Side-chain edits to a minibinder against the sulfurtransferase FdhD

The surface covered by the binder was a largely helical face of FdhD, the formate dehydrogenase accessory sulfurtransferase from Burkholderiales. It joined a short helix near the start of the target chain to two later helices, and presented aromatic and aliphatic side chains among charged and polar ones. The binder was a 63-residue miniprotein with two helices connected by a long loop.

Target sequence: MDSLAYFGEERACDVEERPAPPAQVFEAAALQRAMLDMAARQQLHGLTGAVHAAGWADSDGKLLCVREDVGRHNALDKLVGALARASIPRDGFAVVTSRASYEMVLKAARAGSPLLAAISAPTALAIQMADAAGLTLAGFVRGGKHVVYSGPQRLQCRGQV

Starting binder sequence: HEDEYERRVRRVYRKLLKIIELDRKIAESDDDDFDVIDVKSAFDNEEDYRKFIRLLRRLIRAN

The predicted pose of the binder on its target:
Amino acid sequence: MDSLAYFGEERACDVEERPAPPAQVFEAAALQRAMLDMAARQQLHGLTGAVHAAGWADSDGKLLCVREDVGRHNALDKLVGALARASIPRDGFAVVTSRASYEMVLKAARAGSPLLAAISAPTALAIQMADAAGLTLAGFVRGGKHVVYSGPQRLQCRGQV
Amino acid sequence: HEDEYERRVRRVYRKLLKIIELDRKIAESDDDDFDVIDVKSAFDNEEDYRKFIRLLRRLIRAN
């Protein structure tokens, strides 16, 4: 976090011009598939439950890259670094096995993810950050269910009644 | 002497730091309890809230 002077230099020229994430629409089933695969991998690795995971899935929900760390933010940092080196296509989305903090949303948005799927509830600041970034934020992604907190236009359920 | 703009930036930035600290504590909870605090209601007026949103957007484009 930069000094107060950095944030105070935004008078008349402060125009927000950050490009919106892609307008791609994902199927809710893809989020479920990615989260199930992540949870299965965690069961194999995390007998104590002390390890967090961050993953990148393609539009079908296939995990293309997964990183783990005892720190949830560190797991996401590892993932972002791996994506940068691997040149993985940007038509996917980020998945985490923890609550979404504002910092998790910020990092996903800076990495160019159009959507962040989390297994549990986001924080109130995370929701504000997702709105500000134009990022779709889904929580409680498990058991065939989810809650959309921001950007509902990027998420659909096929066969909804 | 600080002018009105500088006073708003200082006030909003201090509140942002408090909200970030709370965010970290809540995020470290694996409890399903959800923080229902409306972030907008933490600000006394619309101009302070608008500045807060601008600061969030600056964080997105920094680095």

All structures and effects on binding described here were computed, and none was measured experimentally. Each step applied one or more edits to the parent sequence, meaning the best binder design up to that point. At the start, the binder's first helix ran from target Arg11 and Phe7 to target Tyr102 and Thr123, while its second helix lay across target Leu125, Met129 and Leu106.

The first step combined Tyr13Met, Ser29Asp, Leu59Ile and Ile60Phe, and was computed to be strongly unfavorable. Binder Tyr13 and Leu59 had both touched target Met1 and Phe7, and binder Ile60 had nestled among target Leu106, Met129, Ala132 and Ala133, whereas Ser29 was peripheral. The variant could not be placed reliably on the target and was dropped. Reshaping three packed side chains may have spoiled the fit, but no single edit could be blamed.

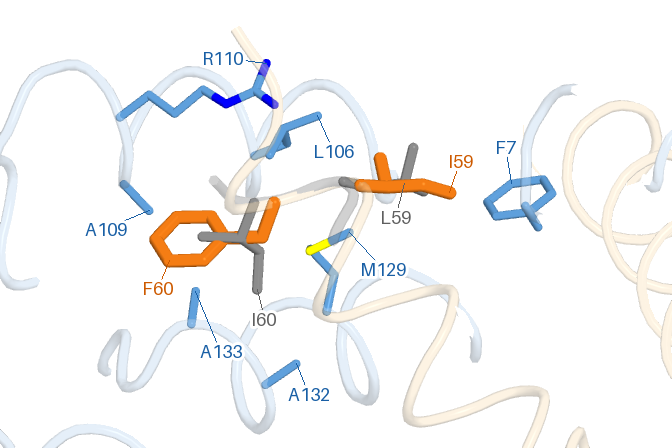
Ile60Phe and Leu59Ile near target Phe7, Leu106 and Met129, with old side chains in gray, new ones in orange and target residues in blue. Each close-up shows one of several predicted models, with close polar atoms joined by dashes; some don't hold up in repeat predictions, and the text doesn't count them.

Leu59Tyr, made alone, was expected to give a much weaker binder. The leucine had rested against target Met1, Phe7 and Leu106, with its backbone hydrogen bonded to target Arg110. No dependable binding geometry emerged for tyrosine, which suggested that this hydrophobic site did not readily accept a rigid ring with a polar tip.

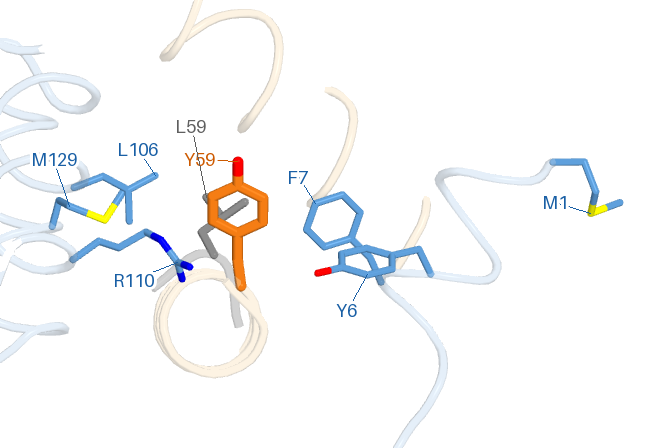
Leu59Tyr among target Met1, Phe7, Leu106 and Arg110.

For Leu56Lys, the predicted effect was strongly negative. Binder Leu56 had covered target Leu125, Gln128 and Met129, and the lysine variant had no well-defined position on the target. The likely cost was that of burying a charge against a mostly nonpolar patch.

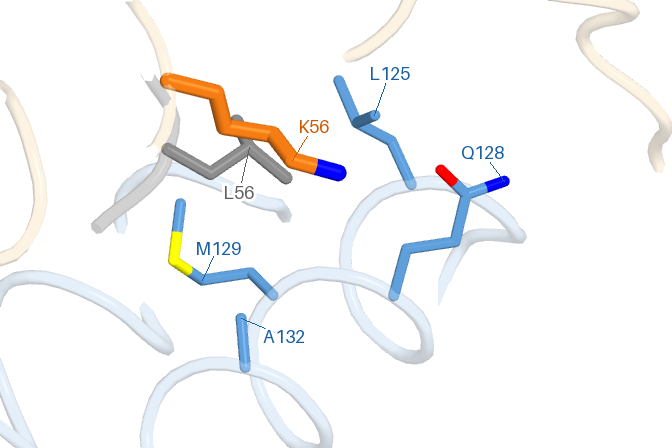
Leu56Lys beside target Leu125, Gln128 and Met129.

Val39Ile, Leu55Thr and Arg57Thr together were expected to hurt greatly. Val39, in the binder's loop, had met target Ala124 and Gln128, Leu55 had leaned on target Phe7, and Arg57 had only grazed the surface. The new complex was too uncertain to interpret, although two threonines, which favor helices less than the residues they replaced, could have unsettled the second helix.

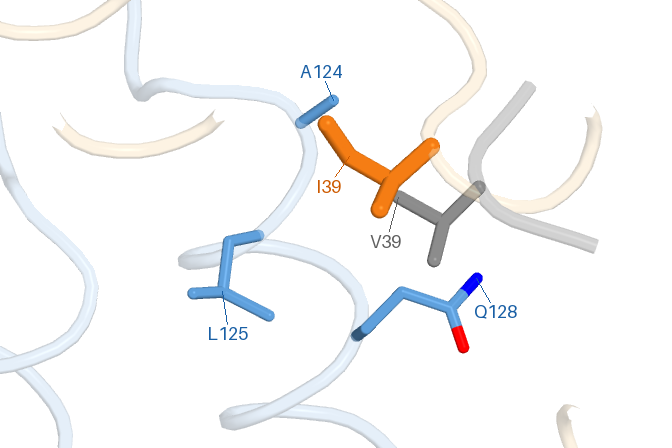
Val39Ile, superimposed on the parent's pose, near target Ala124, Leu125 and Gln128.

The next step, Leu55Met, was computed to be favorable, and this variant became the parent sequence. Methionine lay against target Phe7 just as leucine had. Elsewhere, binder Arg58 gained a salt bridge to target Asp14, and binder Ala62 lost its backbone hydrogen bond to target Arg110. A flexible, sulfur-containing side chain may have fitted the aromatic ring better, though the contacts alone did not establish this.

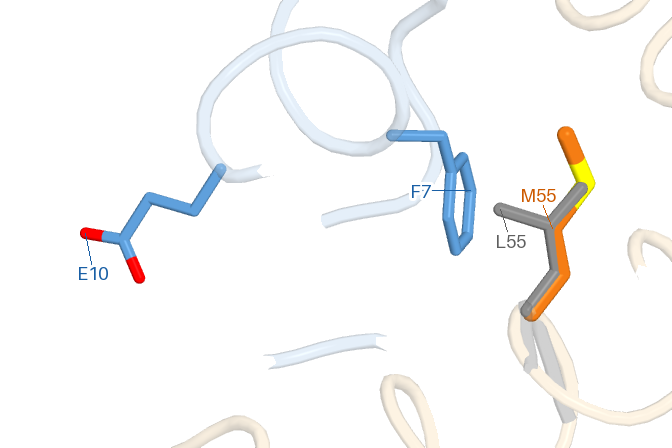
Leu55Met next to target Phe7 and Glu10.

Ile26Val left predicted binding essentially unchanged and was not retained. Valine preserved the contact with target Thr123, and its backbone formed a hydrogen bond to target Arg99. The extra carbon of isoleucine apparently contributed little.

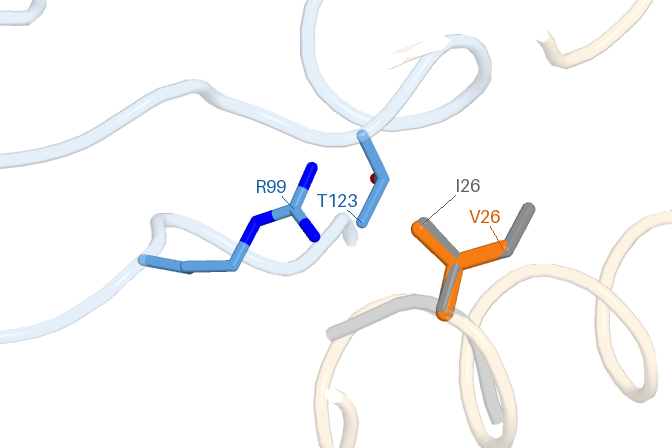
Ile26Val with target Arg99 and Thr123.

A variant carrying Ile19Met, Asp32Leu, Leu59Phe and Arg61Gly was expected to be a far weaker binder. In the parent sequence, Ile19 had contacted target Leu125, Asp32 had hydrogen bonded to target Ser120, and Leu59 had touched target Phe7 and Leu106, while Arg61 made little contact. No trustworthy pose was obtained. The result agreed with position 59 being unsuited to a ring, but the other three edits could also have been responsible.

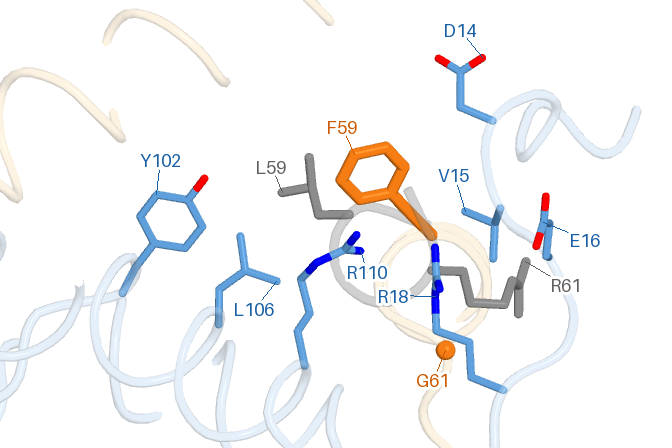
Leu59Phe and Arg61Gly near target Glu16, Arg18, Leu106 and Arg110.

The predicted effect of Arg54Lys was neutral, so the parent sequence stood. Arginine had lain along target Asp14 and Val15, whereas lysine merely brushed target Glu10. Those contacts at the rim seemed dispensable.

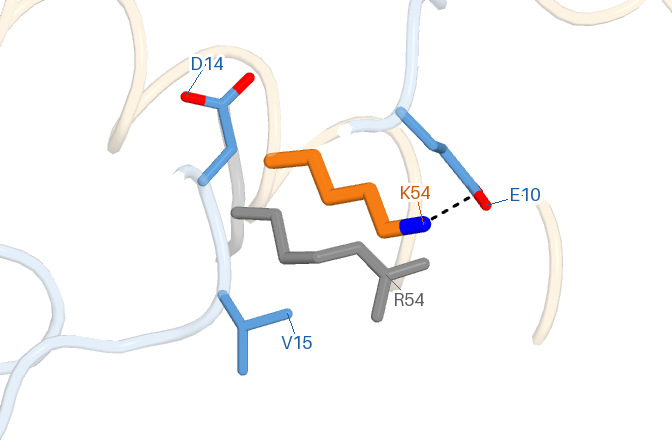
Arg54Lys alongside target Glu10, Asp14 and Val15.

Ile20Leu was computed to be highly unfavorable. Both isomers contacted target Tyr102, and the one new feature was that binder Arg61 came close to the similarly charged target Arg18. Repulsion there, or a preference for isoleucine's branching against the ring, may have contributed, but the contacts did not clearly account for so large a loss.

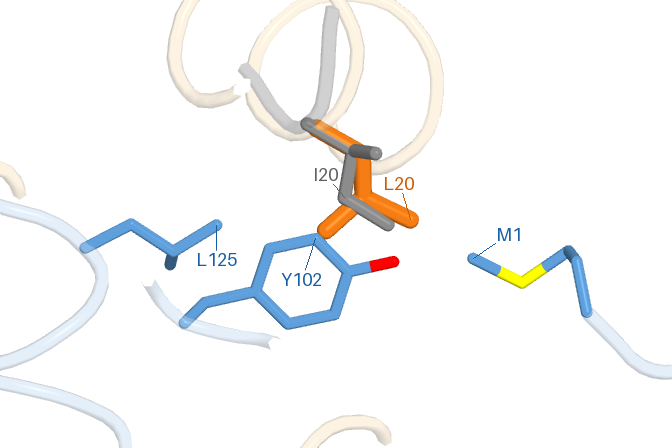
Ile20Leu near target Met1, Tyr102 and Leu125.

The edit Asp23Ser was expected to hurt severely. Binder Asp23 had sat among target Ser101, Tyr102, Thr123 and Leu125, hydrogen bonding both to the backbone of target Tyr102 and to target Thr123. With serine, the binder's placement became uncertain. A carboxylate can accept hydrogen bonds from several directions, and the shorter, neutral serine probably could not bridge the same partners.

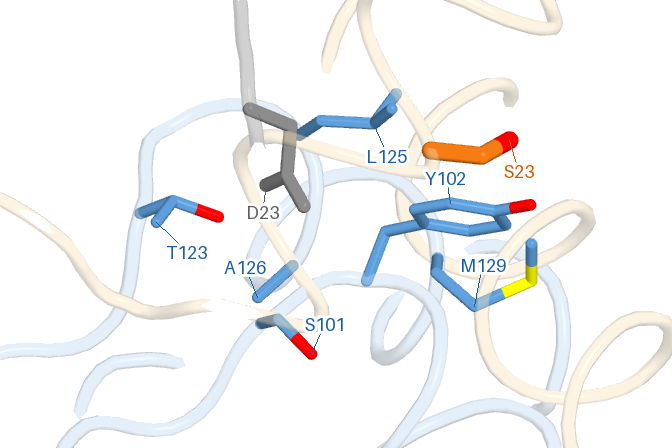
Asp23Ser, overlaid on the parent's pose, among target Ser101, Tyr102, Thr123 and Leu125.

Val36Asp, Lys51Val, Arg58Ile and Asn63Gln were then made together; the predicted effect was positive, and all four entered the parent sequence. Binder Val36 had made no lasting contact, but aspartate reached target Ala124 and hydrogen bonded to its backbone. Binder Ile58 still lay against target Tyr6 and Phe7, without the arginine's hydrogen bonds or its salt bridge to target Asp14. Binder Val51 gave up a hydrogen bond to the backbone of target Phe7, and binder Gln63 only skimmed target Arg110. Meanwhile, binder Ala62 recovered its bond to target Arg110, Ile60 gained contact with target Arg18, and Leu56 lost contact with target Leu125. The new loop attachment and a nonpolar neighbor for the two rings were plausible benefits, although neither was tested alone.

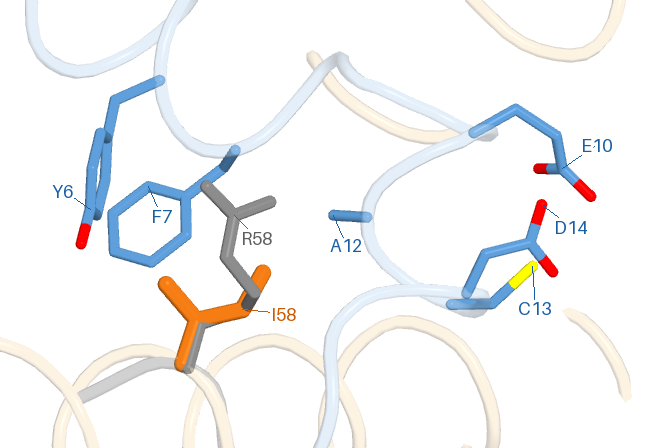
Arg58Ile beside target Tyr6, Phe7, Glu10 and Asp14.

The combination of Asp23Gly, Glu28Pro, Asp31Asn and Arg57Ile was computed to be very unfavorable. It removed the carboxylate of binder Asp23 and the salt bridge that binder Arg57 had by then formed with target Glu17; binder Glu28 and Asp31 had scarcely reached the target. No reliable complex was predicted. This echoed Asp23Ser, though glycine and proline could also have disrupted the first helix.

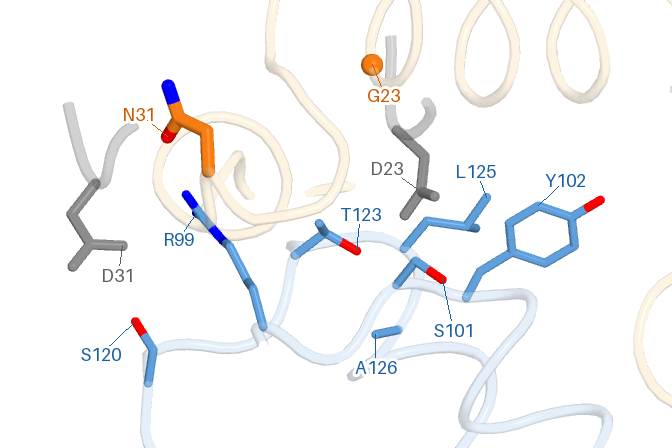
Asp23Gly and Asp31Asn, placed on the parent's pose, near target Arg99, Ser101, Tyr102 and Thr123.

With Tyr5Phe, Glu28Gln and Phe52Ile, the design was expected to be a much weaker binder. Binder Phe52 had reached target Leu125, but isoleucine made no consistent contact. The ring at binder position 5 shifted from target Glu10 to target Gly8, and position 28 stayed marginal. Binder Arg57, Leu59 and Ile60 also lost interactions, suggesting that the edits had jointly loosened the seating of the second helix.

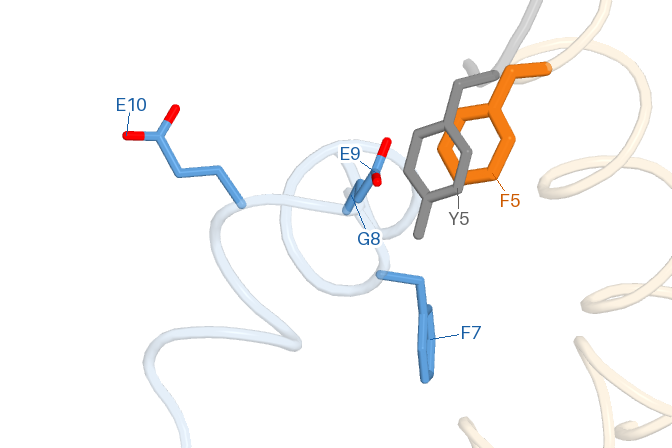
Tyr5Phe near target Phe7, Gly8 and Glu10.

Ile53Gln, Arg57Lys and Leu59Met, introduced in one step, were expected to help and were carried forward. Binder Met59 kept the leucine's contacts with target Phe7, Leu106 and Arg110 and added target Met1, Tyr102 and Met129. Binder Lys57 rested on target Ala132 in place of the salt bridge to target Glu17, Gln53 stayed clear of the target, and Tyr5 lost contact with target Glu10. A long, unbranched side chain filling more of the hydrophobic site was the most evident explanation, but the methionine's contribution was not isolated.

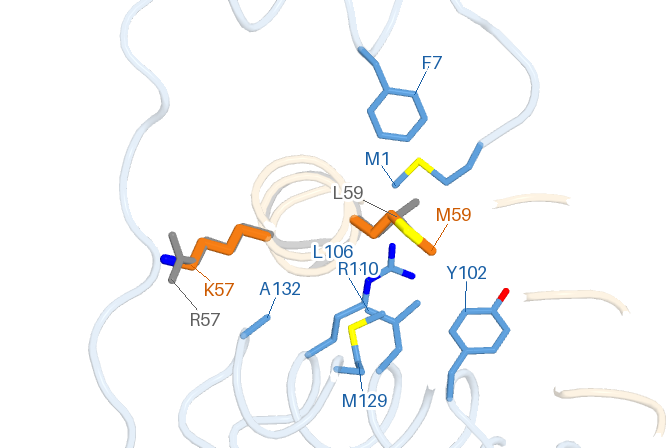
Leu59Met and Arg57Lys with target Met1, Phe7, Tyr102, Leu106, Met129 and Ala132.

For Arg10Tyr, Ile58Gln and Met59Gly, the predicted effect was sharply negative. Glycine retained the backbone hydrogen bond to target Arg110 but none of the methionine's packing. Binder Gln58 no longer lay against target Tyr6 and Phe7, and binder Tyr10 lacked the arginine's contact with target Leu4. Other contacts rearranged, including a new salt bridge from binder Arg24 to target Glu103, but these apparently could not offset the emptied hydrophobic site.

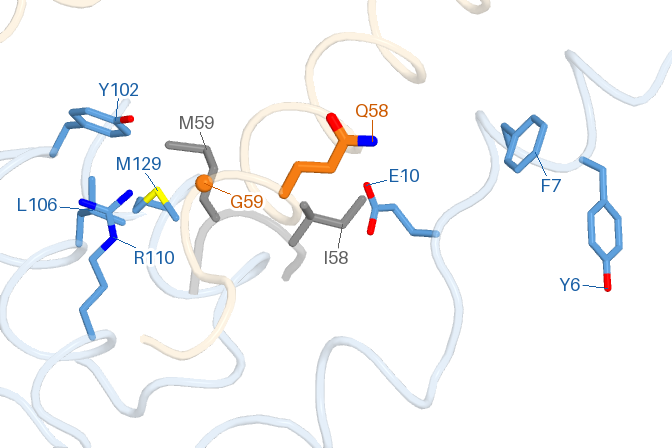
Met59Gly and Ile58Gln near target Tyr6, Phe7, Leu106 and Arg110.

Ile20Pro was expected to hurt badly. The isoleucine had rested on target Tyr102, and the variant found no convincing position on the target. Proline lacks the amide hydrogen needed within a helix, so it probably distorted the turn leading to binder Asp23 as well as altering the packing.

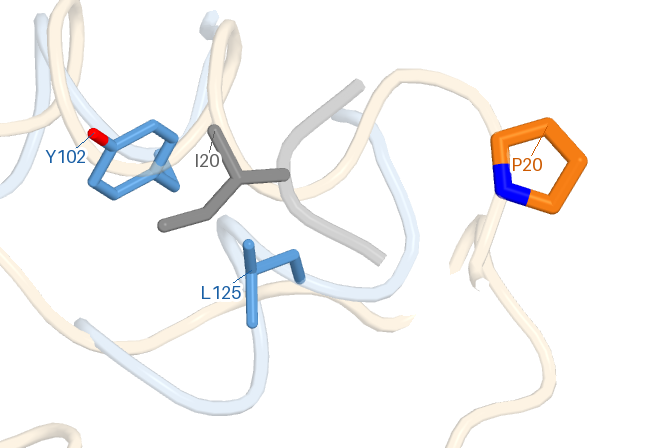
Ile20Pro, superimposed on the parent's pose, beside target Tyr102 and Leu125.

Val39Ala, Ile58Ala and Ile60Leu were jointly computed to be strongly unfavorable. Binder Ala39 kept contact with target Gln128 but lost target Ala124, and binder Tyr49 ceased to pack against target Gln128. Binder Ala58 and Leu60 retained all their predecessors' partners. Smaller or differently branched side chains may have fitted less snugly, although these modest contact changes explained the result only in part.

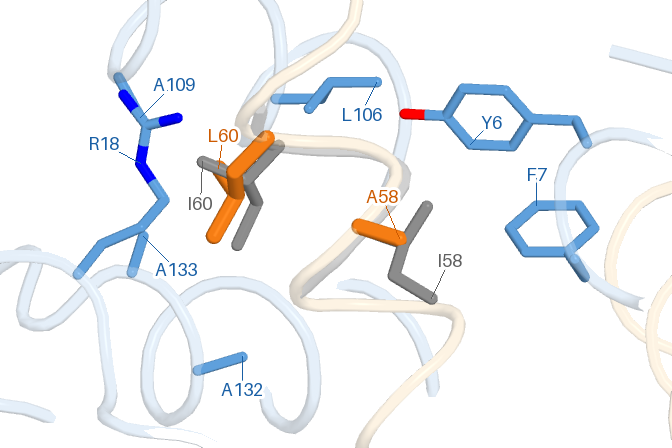
Ile60Leu and Ile58Ala near target Tyr6, Phe7, Arg18, Leu106 and Ala133.

Asp3Ala was expected neither to help nor to hurt, and was not adopted. It removed a salt bridge to target Arg11, while binder Arg54 and Ile60 each lost an interaction. An ion pair near a chain end competes with water and was probably worth little here.

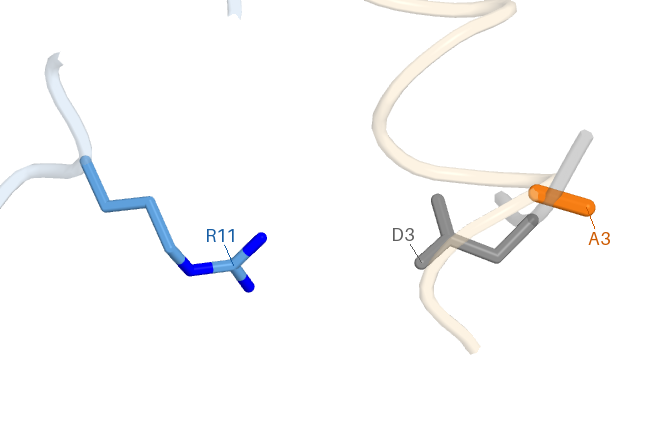
Asp3Ala next to target Arg11.

Glu2Ser made no appreciable difference to predicted binding, leaving the parent sequence in place. Neither residue engaged the target consistently. Binder Tyr5 and Arg54 each lost a contact, and the salt bridge from binder Asp3 to target Arg11 again disappeared without evident cost.

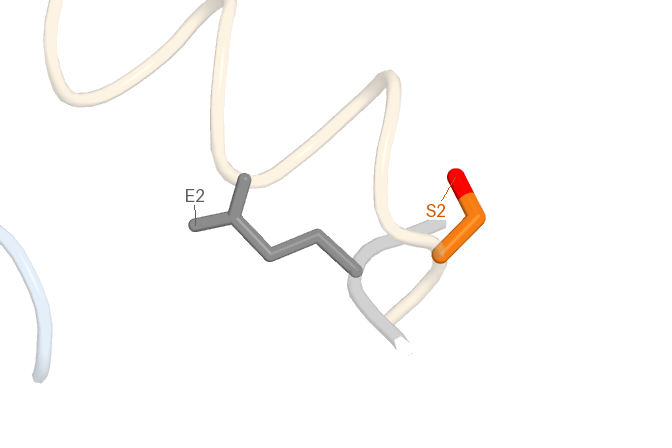
Glu2Ser, with no target residue near enough to be shown.

The best design overall thus carried Val36Asp, Lys51Val, Ile53Gln, Leu55Met, Arg57Lys, Arg58Ile, Leu59Met and Asn63Gln. It was expected to be a much stronger binder than the starting design, and its interface was predicted with confidence.

Final binder sequence: HEDEYERRVRRVYRKLLKIIELDRKIAESDDDDFDDIDVKSAFDNEEDYRVFQRMLKIMIRAQ

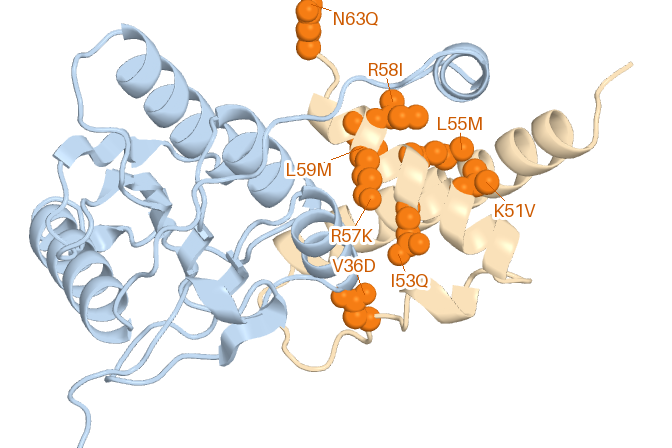
The final complex, with the target in pale blue, the binder in pale orange and side chains that differ from the start as orange spheres.

Taken together, the predictions favored a closely fitted nonpolar face on the binder's second helix. This meant methionine at position 55 against target Phe7, and leucine rather than lysine at 56 against target Met129. On the less direct evidence of combined edits, it also meant a flexible methionine at 59 between target Phe7, Tyr102 and Leu106, isoleucines at 58 and 60, and phenylalanine at 52. On the first helix, the predictions favored Ile20 against target Tyr102 and Asp23 bonded to target Thr123 and the neighboring backbone, with Asp36 in the binder's loop as a possible second polar anchor.

The predictions argued against an aromatic ring or glycine at binder position 59, a positive charge at 56, a shortened side chain at 23, and proline or even leucine at 20. They were largely indifferent to the edits tried at positions 2, 3, 26 and 54, and appeared to reward hydrophobic fit and well-placed hydrogen bonds more than salt bridges at the rim.